# Substitutions in a nanobody against a bacterial methyltransferase-domain protein

The target is a bacterial methylated-DNA-[protein]-cysteine S-methyltransferase DNA binding domain-containing protein.

Target sequence: MTETTQRIIEQILAVPKGKVSTYRDIAARAGLPNGARQTVMVLHSMSEKYSLPWYRIIRSNGTIALEGEGRELQISLLRTEGVKVSRQGRIDLNKYLVKN

Starting nanobody, numbered sequentially along the chain: EVQLQASGGGLVQAGGSLRLSCAASGRTSDFYRMAWFRQAPGKEREFVTAIGWRSPRPSYTDSVKGRFTISRDNAKNTVYLEMNSLKPEDTAVYYCATYDLELYPDGTGLSLKVYWGQGTQVTVSS

Predicted starting complex, target first:
Amino acid sequence: MTETTQRIIEQILAVPKGKVSTYRDIAARAGLPNGARQTVMVLHSMSEKYSLPWYRIIRSNGTIALEGEGRELQISLLRTEGVKVSRQGRIDLNKYLVKN
Amino acid sequence: EVQLQASGGGLVQAGGSLRLSCAASGRTSDFYRMAWFRQAPGKEREFVTAIGWRSPRPSYTDSVKGRFTISRDNAKNTVYLEMNSLKPEDTAVYYCATYDLELYPDGTGLSLKVYWGQGTQVTVSS
């Protein structure tokens, strides 16, 4: 596993319960500016092995990327942690985004 | 392909116990997690607990922590939910689910493959 992948995993794991982060912010904190795609790839390949809170990672515009039943599942997981999610899949980043 | 069968619901007095089972038909190695959700009348479906197929670390919603225990029997492809110290607010239809994380074809985000079981009614009387 590369050092970059390890850093991305660490940043994902650092997102606390009841908060969210973005694919881009995770990558940037791991040293990859404009690396949102790398965050997606790590979430896909490593979430089971490392028990990553994949559902806490959303788009930079405050929306959930998933569609269909997967979207409903992510929303349910977030709401269980006390994160408000609108019917349109929007999250108030001022309230729930992990700070710097 | 996966099919899930939940069972073990019933009517119980407050303070009582029930054990739910969720039996899977299909390969459990395709599952990311096995989870229990519940839905009370007029409310949104909510997460209760989950356990990983390969990683046995359970997670629980706060309202059930300490009262509910999730476990699995990989030989039987079955997940159990032991519910103790039941309260009237636990009254709901309980659903088991399994899901796997996938990429969208264009790699722009995650996709999920979700399988839901039929629900089993749990009613807790005061």

Every structure and outcome here comes from computational prediction, not measurement.

## 1. G107E, L110E and L112F

Do G107E, L110E and L112F together favour or disfavour binding? They are predicted to disfavour it strongly. In the starting binder's CDR3, Gly107 makes a backbone hydrogen bond to target Arg37, Leu110 lies against target Leu43 and His44, and Leu112 nestles among target Trp54, Leu66, Gly70 and Leu73. The variant cannot be placed reliably. Charge and bulk may suit this largely nonpolar surface poorly, though no single substitution can be blamed.

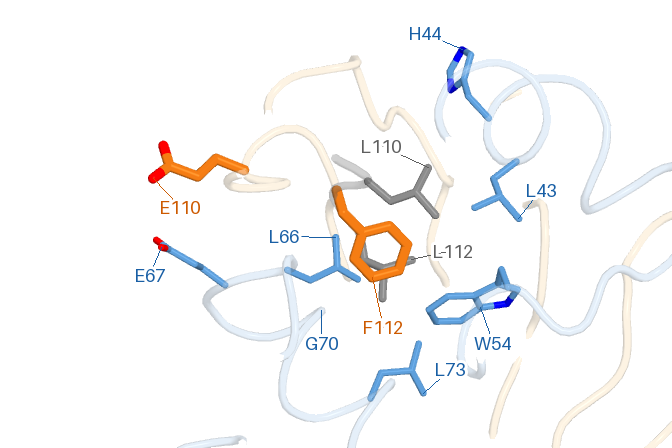
L112F and L110E near target Leu43, His44, Trp54 and Leu73, with old side chains gray, new ones orange and target residues blue. Here and below, any dashes link polar atoms that lie close in one sampled model; the text follows the consensus of the predictions, so the two can differ.

## 2. E102F

Is E102F harmful or helpful to the complex? Harmful, by prediction. Glu102 in CDR3 only grazes target His44, and the variant has no dependable pose, so the contacts leave this loss unexplained.

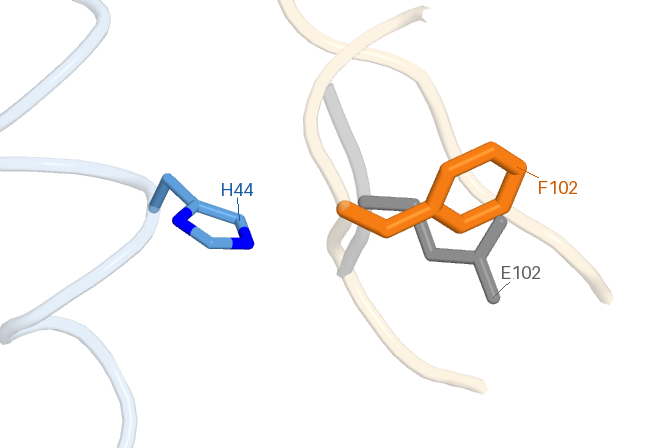
E102F beside target His44.

## 3. L103N

Does the L103N variant show enhanced affinity over the parent sequence, still the starting design? No, predicted affinity is diminished. Binder Leu103 rests on target Met41 and His44. Where asparagine would sit is uncertain, but its polar amide probably replaces that hydrophobic contact poorly.

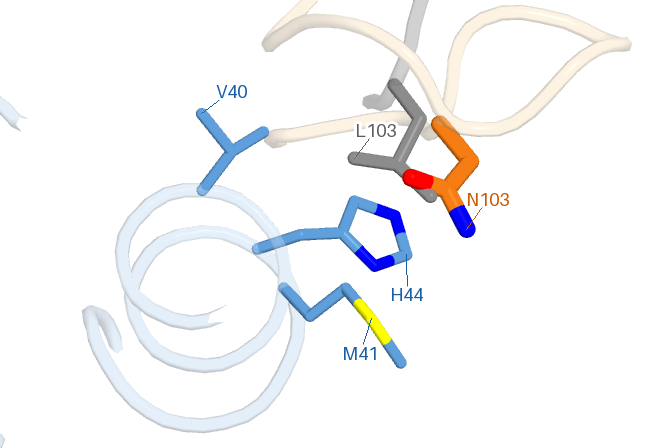
L103N with target Val40, Met41 and His44.

## 4. R54Y and L110F

Do R54Y and L110F favour binding? They disfavour it in the model, leaving the pose unresolved. Arg54 in CDR2 hardly reaches target Glu48, whereas binder Leu110 sits against target Leu43 and His44. A rigid phenylalanine ring might crowd that helix, but either substitution could be responsible.

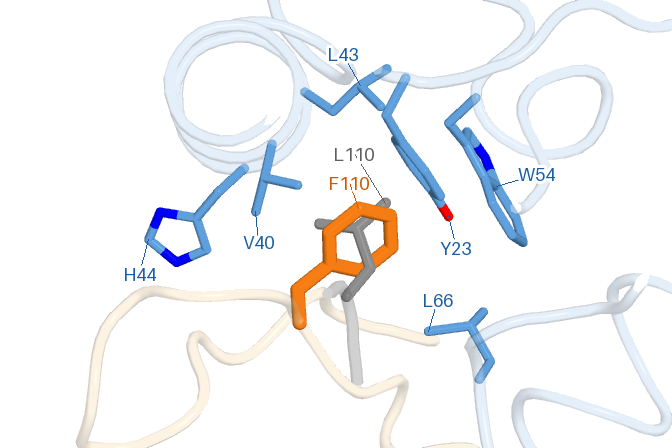
L110F among target residues including Val40, Leu43 and His44.

## 5. G107W

Does G107W harm or help the complex? It is predicted to harm it, and no convincing arrangement emerges. Binder Gly107 bonds to target Arg37 through its backbone, and a large indole may obstruct that approach or reshape the loop.

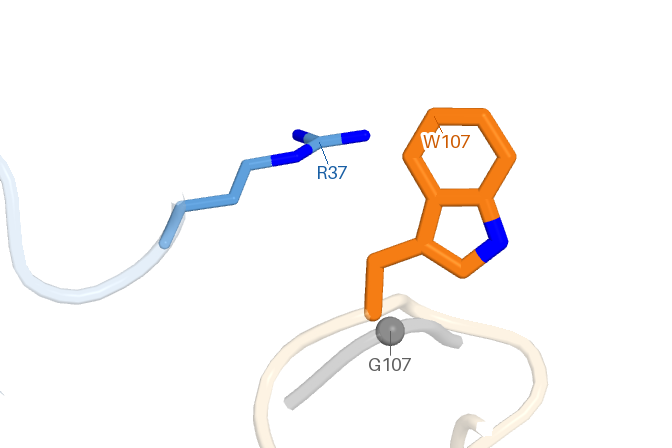
G107W beside target Arg37.

## 6. Y32L

Does Y32L enhance affinity? No, computed affinity is comparable, and the parent sequence stays. Leucine in CDR1 lies against target Ser47 and Glu48 as tyrosine does, suggesting that the ring is dispensable. Elsewhere, binder Ser55 gains a backbone hydrogen bond to target Glu48, while binder Phe47 loses one to target Ser76.

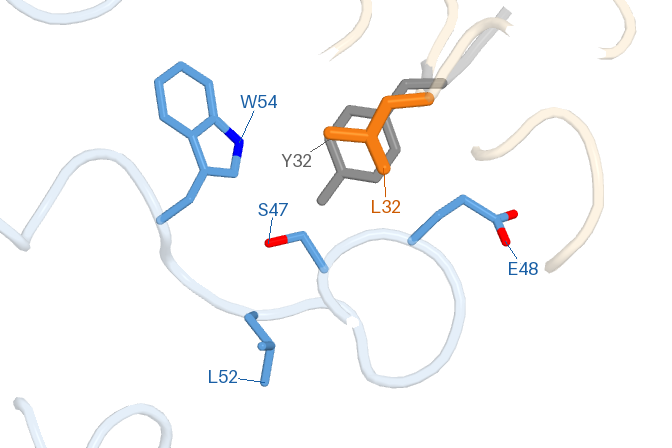
Y32L with target Ser47, Glu48, Leu52 and Trp54.

## 7. L101A and S111P

Is binding favoured or disfavoured by L101A with S111P? Strongly disfavoured, the prediction says, with no trustworthy pose. Binder Leu101 leans on target Trp54, while binder Ser111 merely brushes target Leu66. Alanine would remove hydrophobic surface and proline could distort CDR3, but their effects cannot be separated.

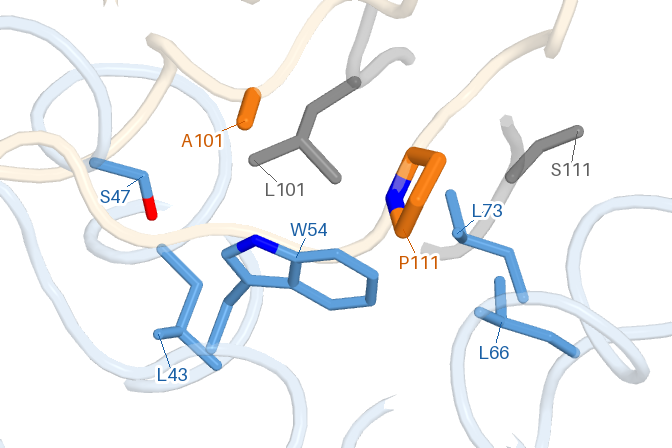
L101A and S111P, laid onto the earlier design's pose, near target Trp54 and Leu66.

## 8. G52N, W53G and S55R

Are G52N, W53G and S55R harmful or helpful? Very helpful to the modelled complex, and this variant becomes the parent sequence.

Beforehand, these CDR2 positions offer only Ser55's faint contact with target Glu48 and Ser51. Now binder Asn52 hydrogen-bonds to target Trp54 and the backbone of target Leu52, and binder Arg55 makes a backbone hydrogen bond to target Ser51. Binder Gly53 touches little, but its neighbour Arg54 gains backbone bonds to target Glu48 and Ser51.

This network apparently outweighs framework losses, including binder Asp62's salt bridge to target Lys17. Removing the tryptophan may let the loop approach, though credit belongs to the whole set.

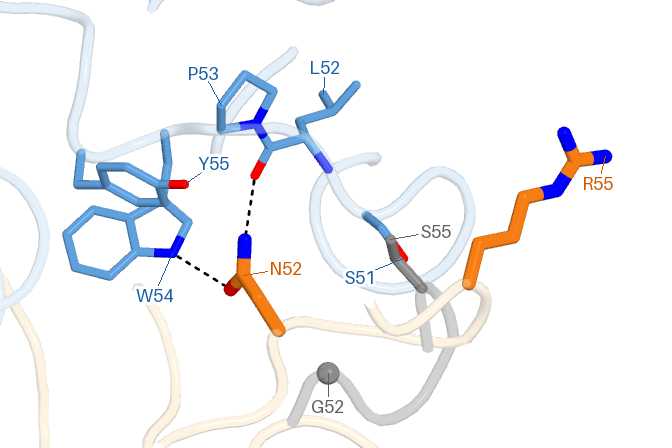
G52N and S55R near target Ser51, Leu52 and Trp54, with the old binder laid onto the new pose.

## 9. N52S, R55S and L110P

Do N52S, R55S and L110P enhance affinity over the new parent sequence? No, expected affinity falls sharply, and the pose becomes uncertain. Serine may be too short to reproduce binder Asn52's bonds, and binder Arg55's backbone bond to target Ser51 could shift. Proline may bend CDR3 and forfeit Leu110's contact with target Val40, Leu43 and His44. Any of these could contribute.

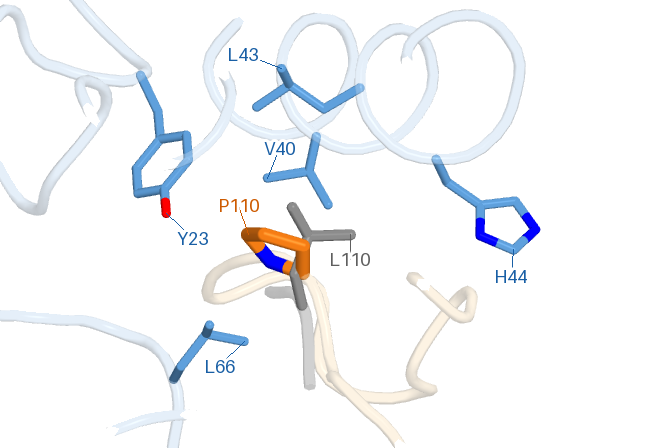
L110P near target Val40, Leu43 and His44.

## 10. P56G and V114L

Do P56G and V114L favour or disfavour binding? They are predicted to favour it, and both are carried forward. Binder Pro56 only skims target Ser51, whereas glycine, flexible and with a free backbone NH, hydrogen-bonds to it. Binder Leu114 rests on target Glu69, like valine before it. Binder Asn52 also gains a backbone bond to target Ser51, and binder Ser59 meets target Thr80. Neither substitution is tested alone.

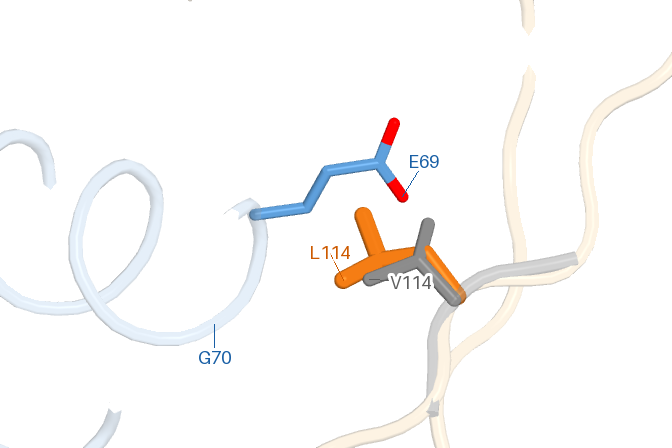
V114L beside target Glu69 and Gly70.

## 11. R57I

Is R57I harmful or helpful? Helpful in the model, so it joins the parent sequence. Binder Arg57 has no consistent contact by now, and isoleucine only brushes target Ser51. The benefit may be indirect: binder Arg55 settles against that serine, and framework Lys65 bonds to the backbone of target Thr80. Yet hydrogen bonds from binder Asn52 to target Trp54 and binder Gly56 to target Ser51 disappear, so the contacts give no clear explanation.

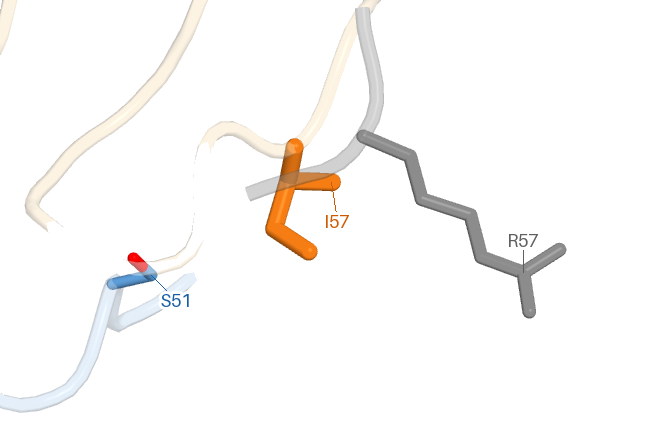
R57I beside target Ser51.

## 12. G53K

Does the G53K variant show enhanced affinity? No, predicted affinity is greatly diminished. Binder Gly53 lightly touches target Glu48 and Ser51, while lysine brings a positive charge near target Arg56. Binder Asn52 loses its bonds to target Ser51 and Leu52, and binder Arg54 its backbone pairing with target Glu48. Repulsion, bulk or both probably displace the loop.

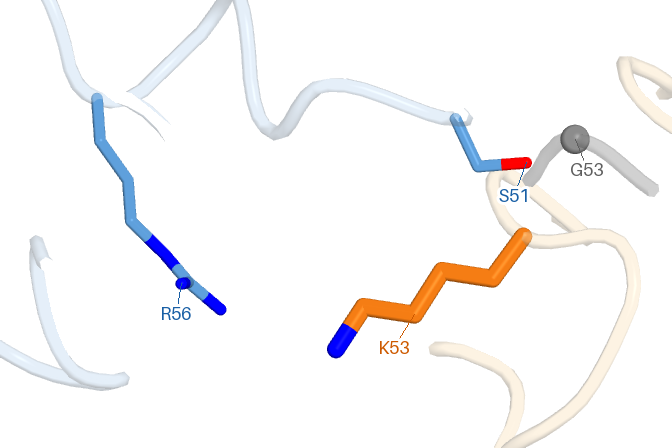
G53K with target Ser51 and Arg56, the old binder laid onto the new pose.

## 13. N52I and R54K

Do N52I and R54K favour binding? They disfavour it, as computed. Binder Ile52 gains packing against target Tyr55 and Leu77 but lacks the amide to bond with the backbone of target Leu52. Binder Lys54 keeps arginine's backbone bonds and packing, yet loses the salt bridge to target Glu48. Together, the lost polar contacts seem worth more than the gains.

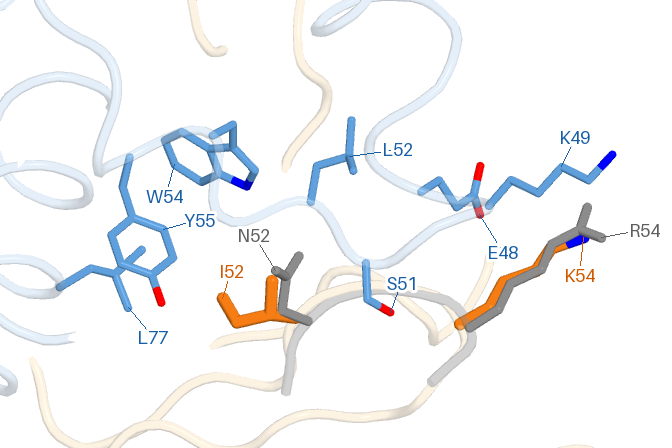
R54K and N52I near target Glu48, Leu52, Tyr55 and Leu77.

## 14. Y99L

Does Y99L harm or help the complex? It harms the predicted complex. Leucine in CDR3 still lies against target Trp54 and Leu73 but cannot make tyrosine's hydrogen bond to that tryptophan. Binder Asn52 bonds there instead and releases target Ser51, while binder Arg54 loses its salt bridge. Hydrophobic contact alone appears insufficient here.

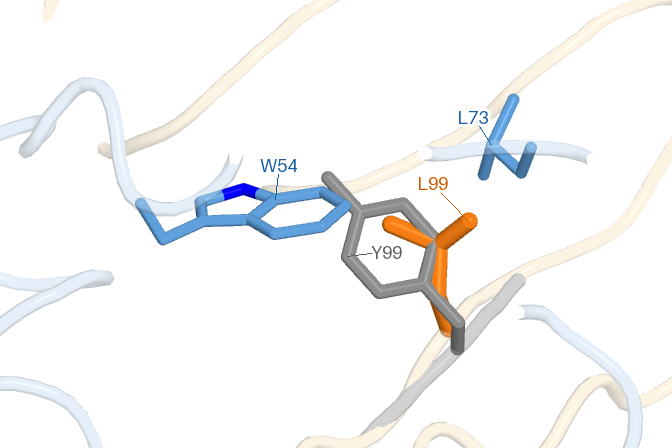
Y99L with target Trp54 and Leu73.

## 15. G109L

Does G109L enhance affinity over the parent sequence? No, modelled affinity is comparable, and it is not kept. Binder Gly109 grazes target Val40, and leucine adds only a glancing contact with target Arg59, probably burying too little surface to matter.

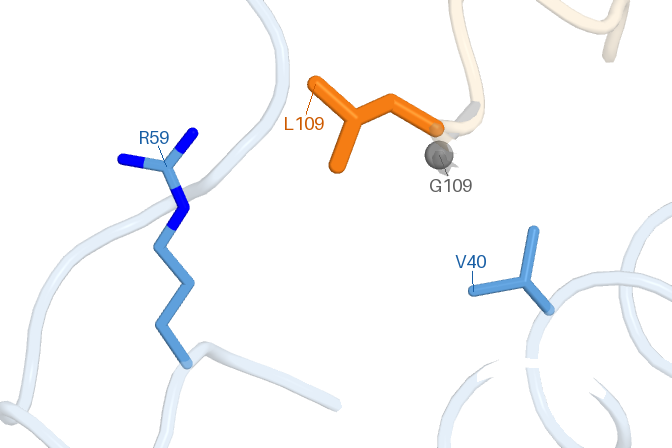
G109L near target Val40 and Arg59.

## 16. Y32W and D106E

Do Y32W and D106E favour or disfavour binding? Neither, by prediction, so the parent sequence stands. Binder Trp32 preserves tyrosine's contact with target Glu48, while binder Glu106 loses aspartate's backbone hydrogen bond to target Arg37. Both positions look tolerant, unless opposing effects cancel.

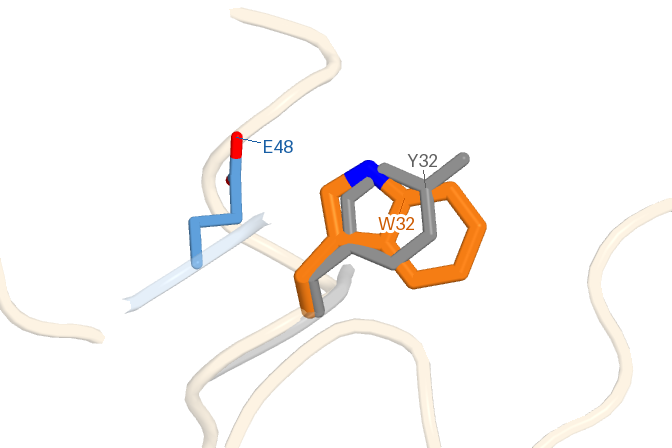
Y32W beside target Glu48.

## 17. G107S and G109R

Are G107S and G109R harmful or helpful? Roughly neutral in the model, and neither is retained. Binder Gly107 now scarcely meets target Arg37 and Val40, and serine restores a backbone bond to that arginine. Binder Arg109 reaches beyond glycine to form a salt bridge with target Glu67, but also approaches target Arg59, so repulsion may offset attraction.

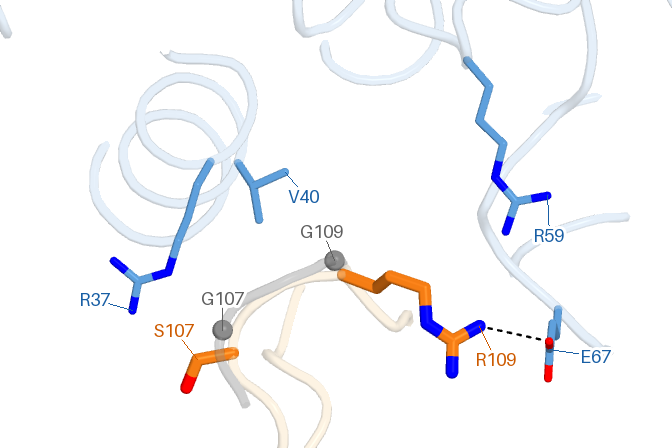
G109R and G107S with target Arg37, Val40, Arg59 and Glu67.

## What the target wants

The best design carries G52N, W53G, S55R, P56G, R57I and V114L. Its interface is confidently modelled, and it is predicted to bind far better than the start.

Final sequence: EVQLQASGGGLVQAGGSLRLSCAASGRTSDFYRMAWFRQAPGKEREFVTAINGRRGIPSYTDSVKGRFTISRDNAKNTVYLEMNSLKPEDTAVYYCATYDLELYPDGTGLSLKLYWGQGTQVTVSS

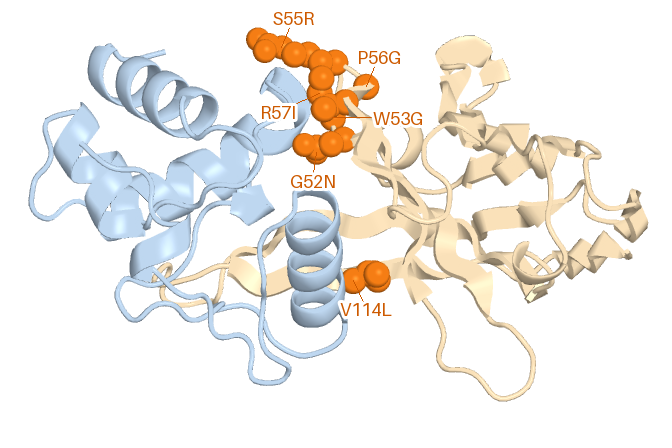
The final complex, with the target pale blue, the binder pale orange and side chains that differ from the start as orange spheres.

The predictions favour a CDR2 that hydrogen-bonds to target Glu48, Ser51 and Leu52, largely through backbone atoms. In the binder, that means an amide at 52, glycine at 53 and arginine at 54, accompanied by Arg55, Gly56 and Ile57.

They also favour hydrophobic cover for the target's helices. Binder leucines 101, 103, 110 and 112 span the surface around target His44, Trp54 and Leu73, binder Tyr99 supplies both a ring and a hydrogen bond, and framework Phe47 lies against target Leu77 and Thr80. Binder positions 32 and 109 appear more permissive.

The changes to avoid in the binder are lysine at 53, leucine at 99, phenylalanine at 102, asparagine at 103 and tryptophan at 107. Replacing its Asn52, Arg54, Leu101, Leu110 or Leu112 also looks risky, although that evidence comes only from combined substitutions.